# Stepwise design of a nanobody against PqqD

The target was the pyrroloquinoline quinone biosynthesis peptide chaperone PqqD from a Vulcanimicrobiota bacterium.

Target sequence: MTAPSRPQLGKGVKLRHDRDGGVMLLVPEGALVLNPPAAMALGLVDGKRTLSEIVDAVVERFDVAPDRAADDIGTLLDRLAERGFILPAANEAS

Starting nanobody, numbered sequentially along the chain: EVQLVESGGGLVQAGGSLRLSCAASGSIDDALFVGWYRQAPGKQRVVVASIIGYGTTEYSNSVKGRFTISRDNAKNTVYLQMNSLKPEDTAVYYCWLFFSGGREYWGQGTQVTVSS

Computed backbone of the complex, before any changes:
């Protein structure tokens, strides 16, 4: 797990509705179309919630298996953190 | 800061229909999700229907084909059309909005009672 323990969105990264009624993540290089659980997970990325808290909230609101949700959300956040689109909260050091 | 007021609940016979409305005190344009949940006595609140973004809809299996969720952004209102109602649909129905930054809002609920 390479994602920060309390992730926040990086500068210039934000959620928007797409033209077709879905949700996308805008990044400096373009846009990523998100499925509904991913859109909610990224909507909860606020520098205050842990991965576990984000996963719990998604499982509570969507009919998804907890182990699958944890794996998929964790992988998504890890990939985004590798690109600098997700950063640690300011108070995670030390 | 966003207030949600549900209306349209009541007592109805099995096989009947109701239309729930949820009026928001502010814009729903930027909501990532809008939805309806219900809570039967002694049970947990569970999802009934949701809209992802502006148009992708999801329904629980127990209501699929009978209920229709919609949103009217110009009126800041979310609707739930409930057809072919059954006694097991008896619950308090709650409107739900979810915005980026983890901001979510719930209404106070409206009672739906379906008699056999």
């Amino acid at each position: 797990m390479t994602a920060p323990s309390r992730p926040q969105l990086g500068k210039g990264v934000k959620l928007r509705h797409d033209r077709d009624g879905g949700v996308m993540l805008l990044v400096p290089e373009g846009a990523l179309v998100l499925n509904p659980p991913a859109a909610m997970a990224l909507g909860l990325v606020d520098g205050k919630r842990t991965l576990s808290e984000i996963v719990d909230a998604v499982v509570e609101r969507f009919d998804v298996a907890p182990d699958r949700a944890a794996d998929d959300i964790g992988t998504l956040l890890d990939r985004l953190a590798e690109r600098g689109f997700i950063l640690p909260a300011a108070n995670e050091a030390s | 800061e966003v207030q949600l007021v549900e209306s349209g609940g009541g007592l109805v016979q099995a096989g009947g229909s109701l239309r729930l409305s949820c009026a928001a005190s502010g814009s729903i344009d930027d909501a990532l999700f809008v939805g309806w949940y219900r809570q039967a006595p002694g049970k947990q609140r569970v999802v009934v229907a949701s809209i992802i973004g502006y148009g992708t809809t999801e329904y629980s299996n127990s209501v699929k084909g009978r209920f229709t969720i919609s949103r009217d952004n110009a009126k800041n209102t979310v609707y739930l059309q409930m057809n072919s109602l059954k006694p097991e649909d008896t619950a308090v129905y709650y409107c739900w909005l979810f915005f980026s930054g983890g901001r979510e809002y719930w209404g106070q609920g409206t009672q739906v009672t379906v008699s056999s």

All structures and outcomes described here are computed predictions, untested by experiment.

## 1. p.Phe98Ser

The binder's Phe98, in CDR3, lay against a target helix at Met40, Gly43 and Leu44. With serine there, the variant was predicted to bind far less strongly than its parent, the starting design. No reliable pose emerged, probably because a small polar side chain could not cover this greasy surface. Phe98 stayed.

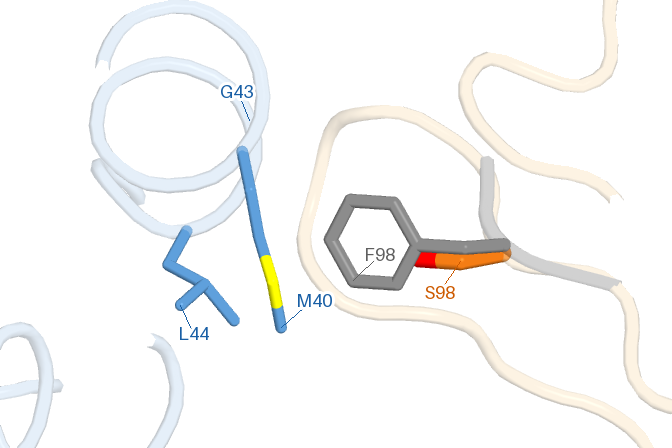
p.Phe98Ser overlaid on the parent's pose by target Met40, Gly43 and Leu44, with the old side chain gray, the new one orange and the target blue. In every panel, a dashed line is a polar contact in that particular model; the discussion ignores those that don't recur across predictions.

## 2. p.Gly53Ser/p.Gly55Ile

In CDR2, Gly53 grazed the target's His17 and Gly21 to Val23, while Gly55 made a backbone hydrogen bond with Gly21. Carrying both replacements, the binder formed a much weaker predicted interaction and could not be placed with confidence. Added side chains may have crowded or strained the loop, though neither could be blamed individually. The pair was dropped.

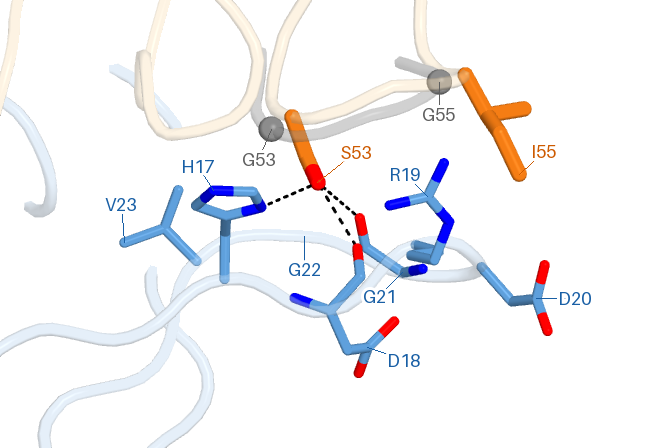
p.Gly53Ser/p.Gly55Ile beside target residues His17 to Val23.

## 3. p.Phe98Leu

This step exchanged the ring resting on the target's Met40, Gly43 and Leu44 for an aliphatic side chain. Predicted binding improved greatly, and the variant became the parent.

Leu98 covered the same patch, but its surroundings adjusted. The binder's Trp96 reached target Met40, and target Arg49 gained a hydrogen bond to the Gly102 backbone and a salt bridge with Glu104. Backbone bonds from Gly55 to target Gly21 and from Gly101 to target Gly43 were lost. Leucine probably kept the hydrophobic cover while letting CDR3 settle better against the helix.

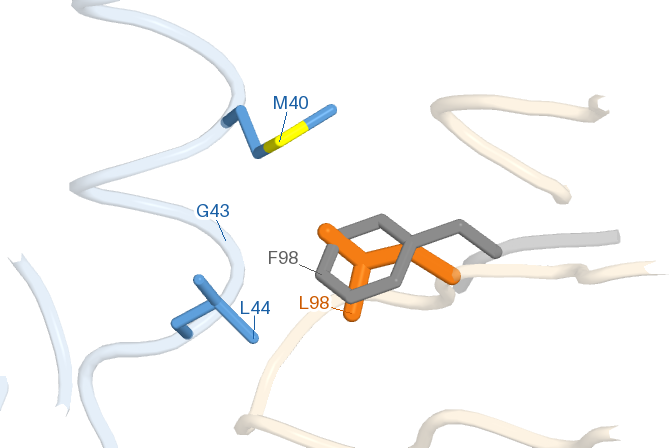
p.Phe98Leu with target Met40, Gly43 and Leu44.

## 4. p.Phe33Trp/p.Gly53Leu

Phe33 of CDR1 nestled among the target's Pro36, Ala39, Met40 and Phe62, and Gly53 skimmed the strands nearby. Following these replacements, the modelled complex was far less stable, with no dependable pose. Either enlargement could have overfilled its space, and both were discarded.

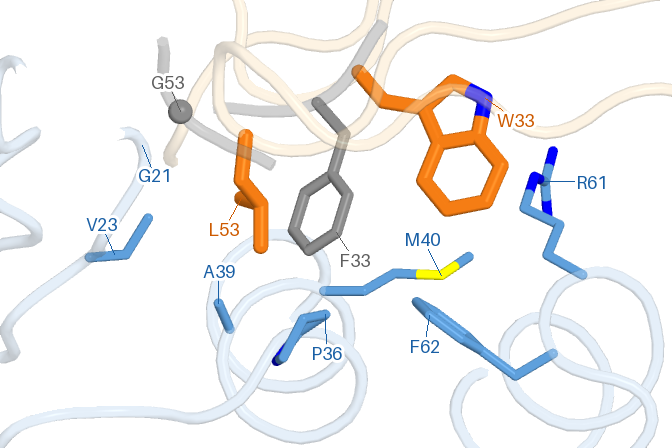
p.Phe33Trp/p.Gly53Leu near target Gly21, Val23, Pro36, Ala39, Met40 and Phe62.

## 5. p.Tyr54Leu

Tyr54 of CDR2 leaned on the target's His17. The leucine variant was predicted to bind about as strongly as the parent. Leu54 kept that contact, suggesting that it needed neither an aromatic ring nor a hydroxyl. With nothing gained, the parent stood.

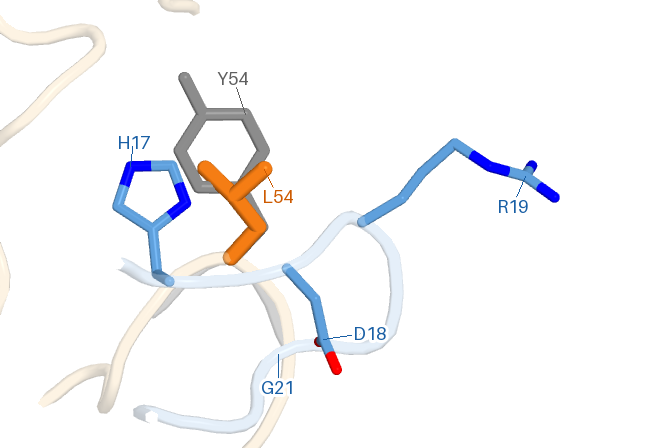
p.Tyr54Leu with target His17, Asp18, Arg19 and Gly21.

## 6. p.Gly53His/p.Phe99Arg

Both old residues made only glancing contact, Gly53 with the target's strands and Phe99 of CDR3 with its Gly43. Carrying this pair, the binder had a weaker predicted interaction than the parent. It adopted a different pose, in which neither new residue held a steady contact, and the pair was dropped. Every variant that replaced Gly53 had lost ground, hinting at little room there, although each included another replacement.

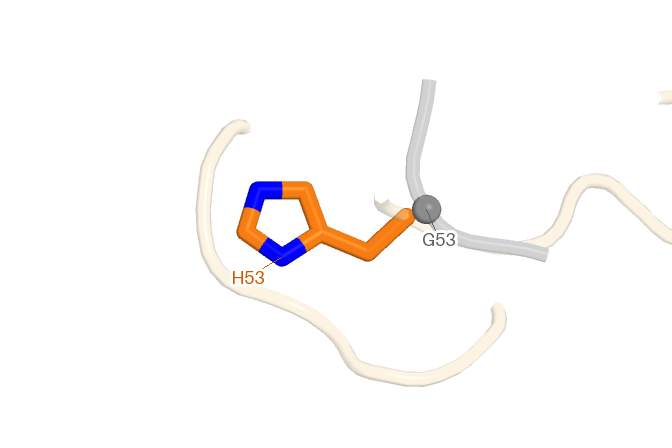
p.Gly53His, with the parent overlaid on the variant's pose and no target residue close enough to draw.

## 7. p.Thr56Ser

Thr56 of CDR2 only brushed the target's Gly21. Predicted binding with serine held about level. Ser56 had no persistent contact, so threonine's methyl group seemed to contribute little. The parent was retained.

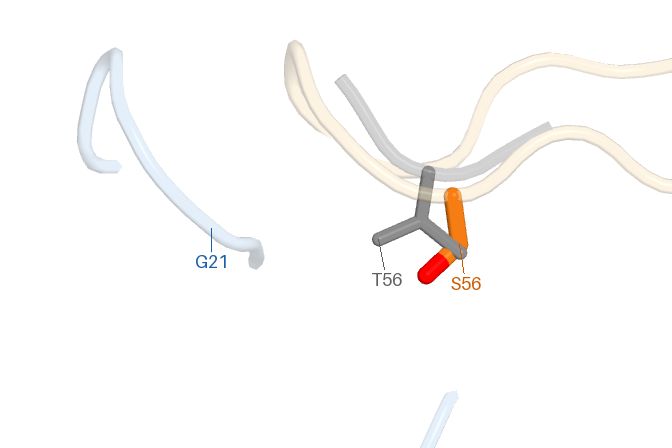
p.Thr56Ser near target Gly21.

## 8. p.Phe33Tyr

This replacement added a hydroxyl to the ring lodged among the target's Pro36, Ala39, Met40 and Phe62. The resulting complex was predicted to be less stable. Tyr33 preserved the packing and even hydrogen-bonded to the Pro36 backbone, but that bond may not have repaid the cost of stripping water from a hydroxyl in a nonpolar pocket. Phenylalanine was kept.

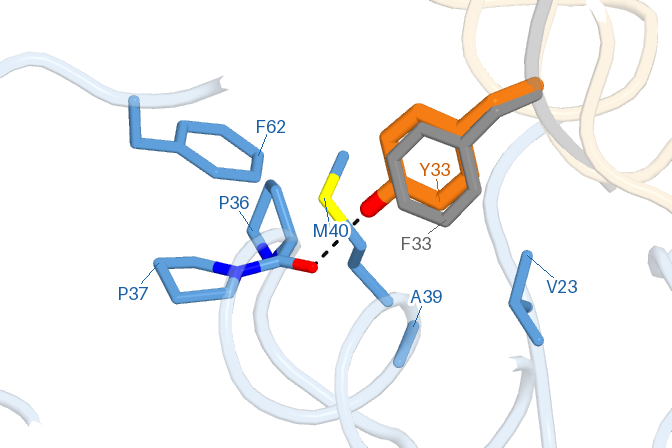
p.Phe33Tyr among target Val23, Pro36, Pro37, Ala39, Met40 and Phe62.

## 9. p.Asp30Ser/p.Ile52Phe

Asp30 of CDR1 just reached the target's His17, and Ile52 of CDR2 rested on Pro36. The double variant was predicted to bind more strongly and became the parent.

Ser30 remained peripheral, whereas Phe52 spread across the target's Gly22, Val23, Asn35, Pro36 and Ala39, spanning strand and helix. The binder's Gly101 also recovered its backbone bond with target Gly43. The ring's broader packing was the likelier cause, but this step alone could not separate the replacements.

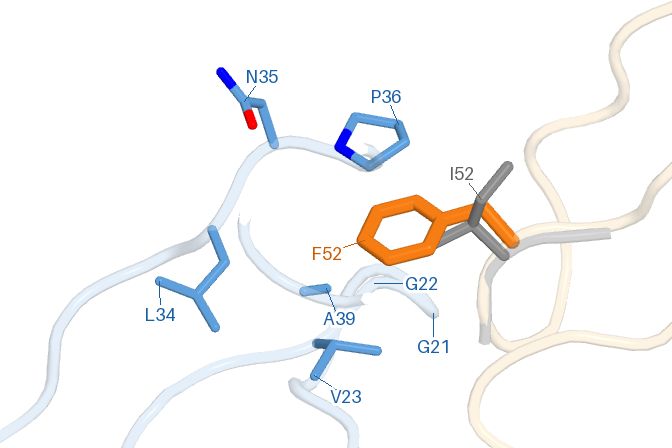
p.Ile52Phe with target Gly21 to Val23, Leu34 to Pro36, and Ala39.

## 10. p.Phe33Tyr/p.Leu98Val

Phe33 occupied the pocket lined by the target's Pro36, Ala39, Met40 and Phe62, and Leu98 covered the adjoining Met40, Gly43 and Leu44. With both replaced, the predicted interaction was much weaker, and no convincing pose was found. Tyr33 had already been unfavorable alone, and the shorter, beta-branched valine may also have left the helix poorly covered. Neither was kept.

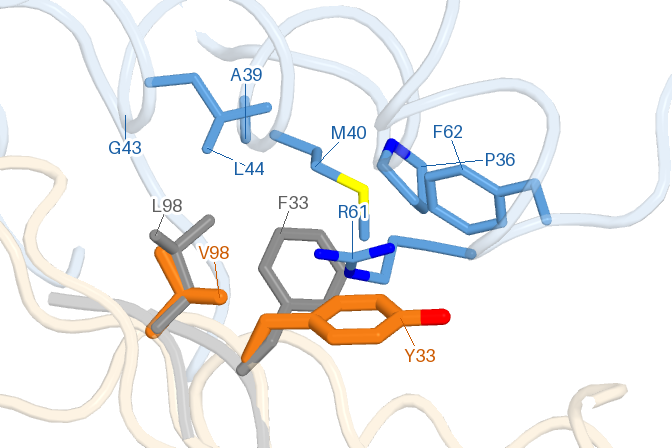
p.Phe33Tyr/p.Leu98Val overlaid on the parent's pose, with target Pro36, Ala39, Met40, Gly43, Leu44 and Phe62.

## 11. p.Gly55Ala

In this parent, Gly55 lay at the fringe of the interface by the target's Gly21. Predicted binding with alanine was essentially unchanged, and the parent stood.

Ala55 stayed marginal, so the position evidently had room for a methyl group. Elsewhere, target Arg61 left the binder's Tyr37 and Trp96 to pack on Val47 and hydrogen-bond with Ser50, an exchange with no obvious link to the replacement.

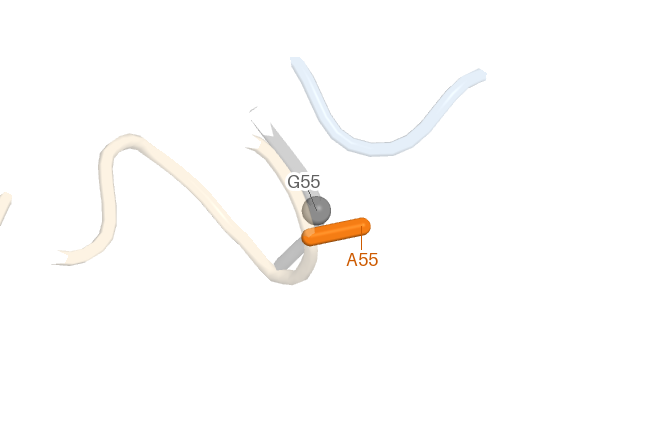
p.Gly55Ala, with no target residue close enough to draw.

## 12. p.Phe52Ile

This step restored isoleucine in place of the ring spanning the target's Gly22, Val23, Asn35, Pro36 and Ala39, while keeping Ser30. The modelled complex became far less stable.

The pose shifted, leaving Ile52 only grazing target Arg83. The binder's Phe33 lost target Phe62, Ser100 lost Leu15, and Gly101 lost its bond with Gly43. This isolated the value of Phe52 in the Ser30 background, where the ring appeared to hold the wider interface in register. It was retained.

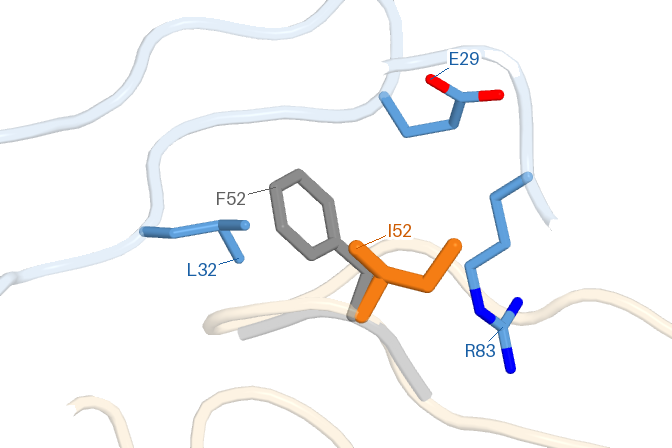
p.Phe52Ile, with the parent overlaid on the variant's pose, near target Glu29, Leu32 and Arg83.

## 13. p.Phe52Leu/p.Gly101Asp

Phe52 bridged the target's strand and helix, and Gly101 of CDR3 bonded backbone to backbone with its Gly43. The variant was predicted to bind far less strongly than the parent, had no trustworthy pose and was set aside. Leucine, like isoleucine, may have lacked the ring's breadth, but a charged side chain so near the helix could also have been responsible.

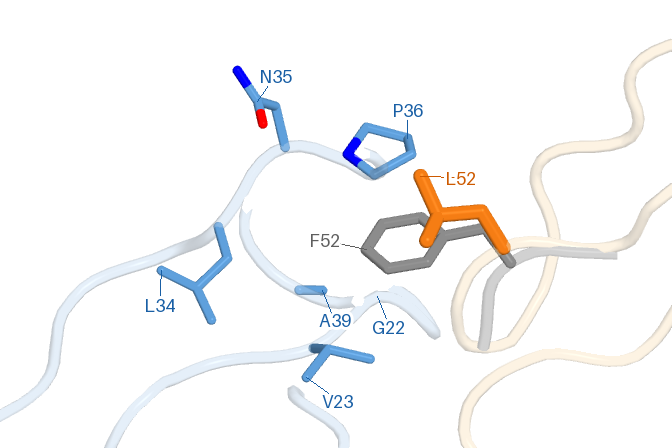
p.Phe52Leu overlaid on the parent's pose, with target Gly22, Val23, Leu34 to Pro36, and Ala39.

## 14. p.Gly55Gln

Gly55, lightly touching the target's Gly21, was given a long polar side chain. The predicted interaction roughly matched that of the parent, which was kept.

Gln55 merely skirted target Asp20 and Gly21, consistent with a tolerant edge position. Target Arg61 again moved to the binder's Val47 and Ser50, this time leaving Tyr37 and its salt bridge with Glu104.

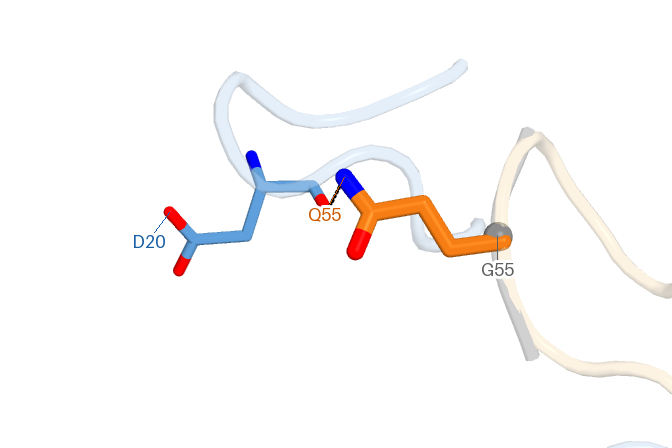
p.Gly55Gln near target Asp20.

## 15. p.Val34Met/p.Tyr54Leu/p.Ser100Glu

Val34 of CDR1 had no steady target contact. Tyr54 lay on the target's His17 and Gly21, with a backbone bond to the latter, and Ser100 of CDR3 touched Leu15. Predicted binding with the three replacements improved, making this variant the parent.

Glu100 kept the packing on target Leu15, hydrogen-bonded to its backbone and formed a salt bridge with Arg16. Leu54 reproduced the tyrosine's contacts, Met34 stayed off the interface, and Phe52 lost touch with target Asn35. Since Leu54 had been neutral earlier, the glutamate's fit to this basic strand was the most plausible explanation, though it was never tested alone.

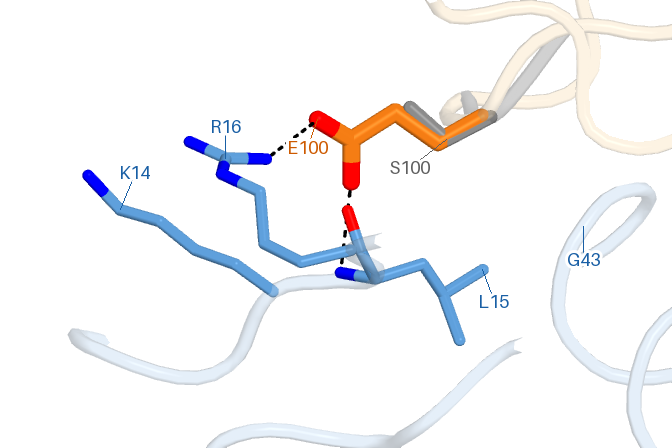
p.Ser100Glu with target Lys14, Leu15, Arg16 and Gly43.

## 16. p.Leu54Asn/p.Phe99Thr/p.Glu100Tyr

Leu54 rested on the target's His17 and Gly21, Phe99 brushed Gly43, and Glu100 engaged Leu15 and Arg16. Following these replacements, the predicted complex was much less stable and lacked a reliable pose. Tyrosine could not supply the salt bridge, and asparagine offered less nonpolar surface, but the individual effects were unresolved. The parent was kept.

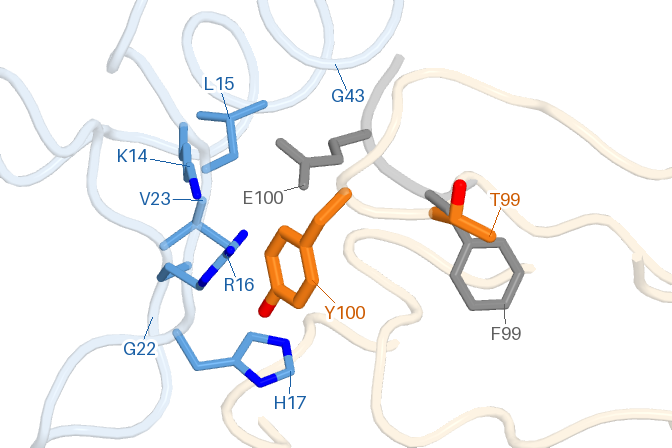
p.Phe99Thr/p.Glu100Tyr overlaid on the parent's pose, with target Lys14 to His17, Gly22, Val23 and Gly43.

## The final design and what the target favored

The best design came from step 15 and carried p.Asp30Ser/p.Val34Met/p.Ile52Phe/p.Tyr54Leu/p.Phe98Leu/p.Ser100Glu. It was predicted to bind far more strongly than the starting nanobody, through a confidently modelled interface.

Final sequence: EVQLVESGGGLVQAGGSLRLSCAASGSIDSALFMGWYRQAPGKQRVVVASIFGLGTTEYSNSVKGRFTISRDNAKNTVYLQMNSLKPEDTAVYYCWLLFEGGREYWGQGTQVTVSS

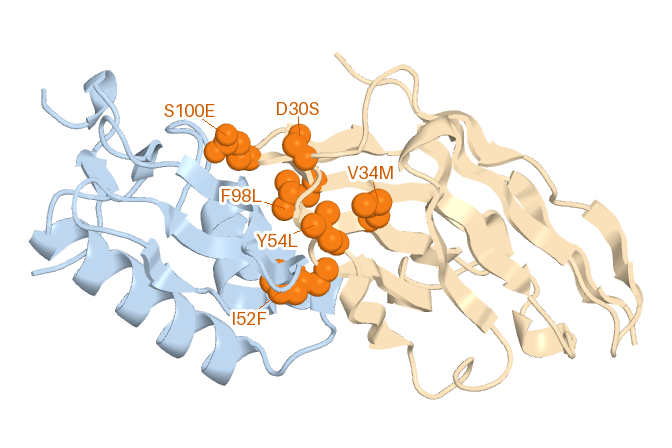
The whole final complex, with the target pale blue, the binder pale orange and the side chains that differ from the start as orange spheres.

The predictions favored a well-fitted hydrophobic core over the target's Pro36 to Leu44 helix and the neighboring Val23. In the binder, that meant phenylalanine at 33, a broad aromatic ring at 52 and leucine at 98.

Around this core, acidic binder residues met target arginines, with Glu100 pairing with Arg16, and Glu104 with Arg49 and Arg61. The binder's Tyr37, Trp96 and Trp106 also packed on Arg61, while Leu32 covered target Leu15 and Val23. Backbone hydrogen bonds tied Ala31 to target His17, Leu54 to Gly21 and Gly102 to Gly43. Position 54 accepted tyrosine or leucine, and 55 and 56 tolerated the single replacements tried.

The predictions argued against a hydroxyl on the ring at 33, serine at 98 and giving up the ring at 52. Less certainly, since these changes came only in combinations, they also disfavored replacing Gly53, Phe99 or Gly101, shortening Leu98 to valine, and removing the charge at 100.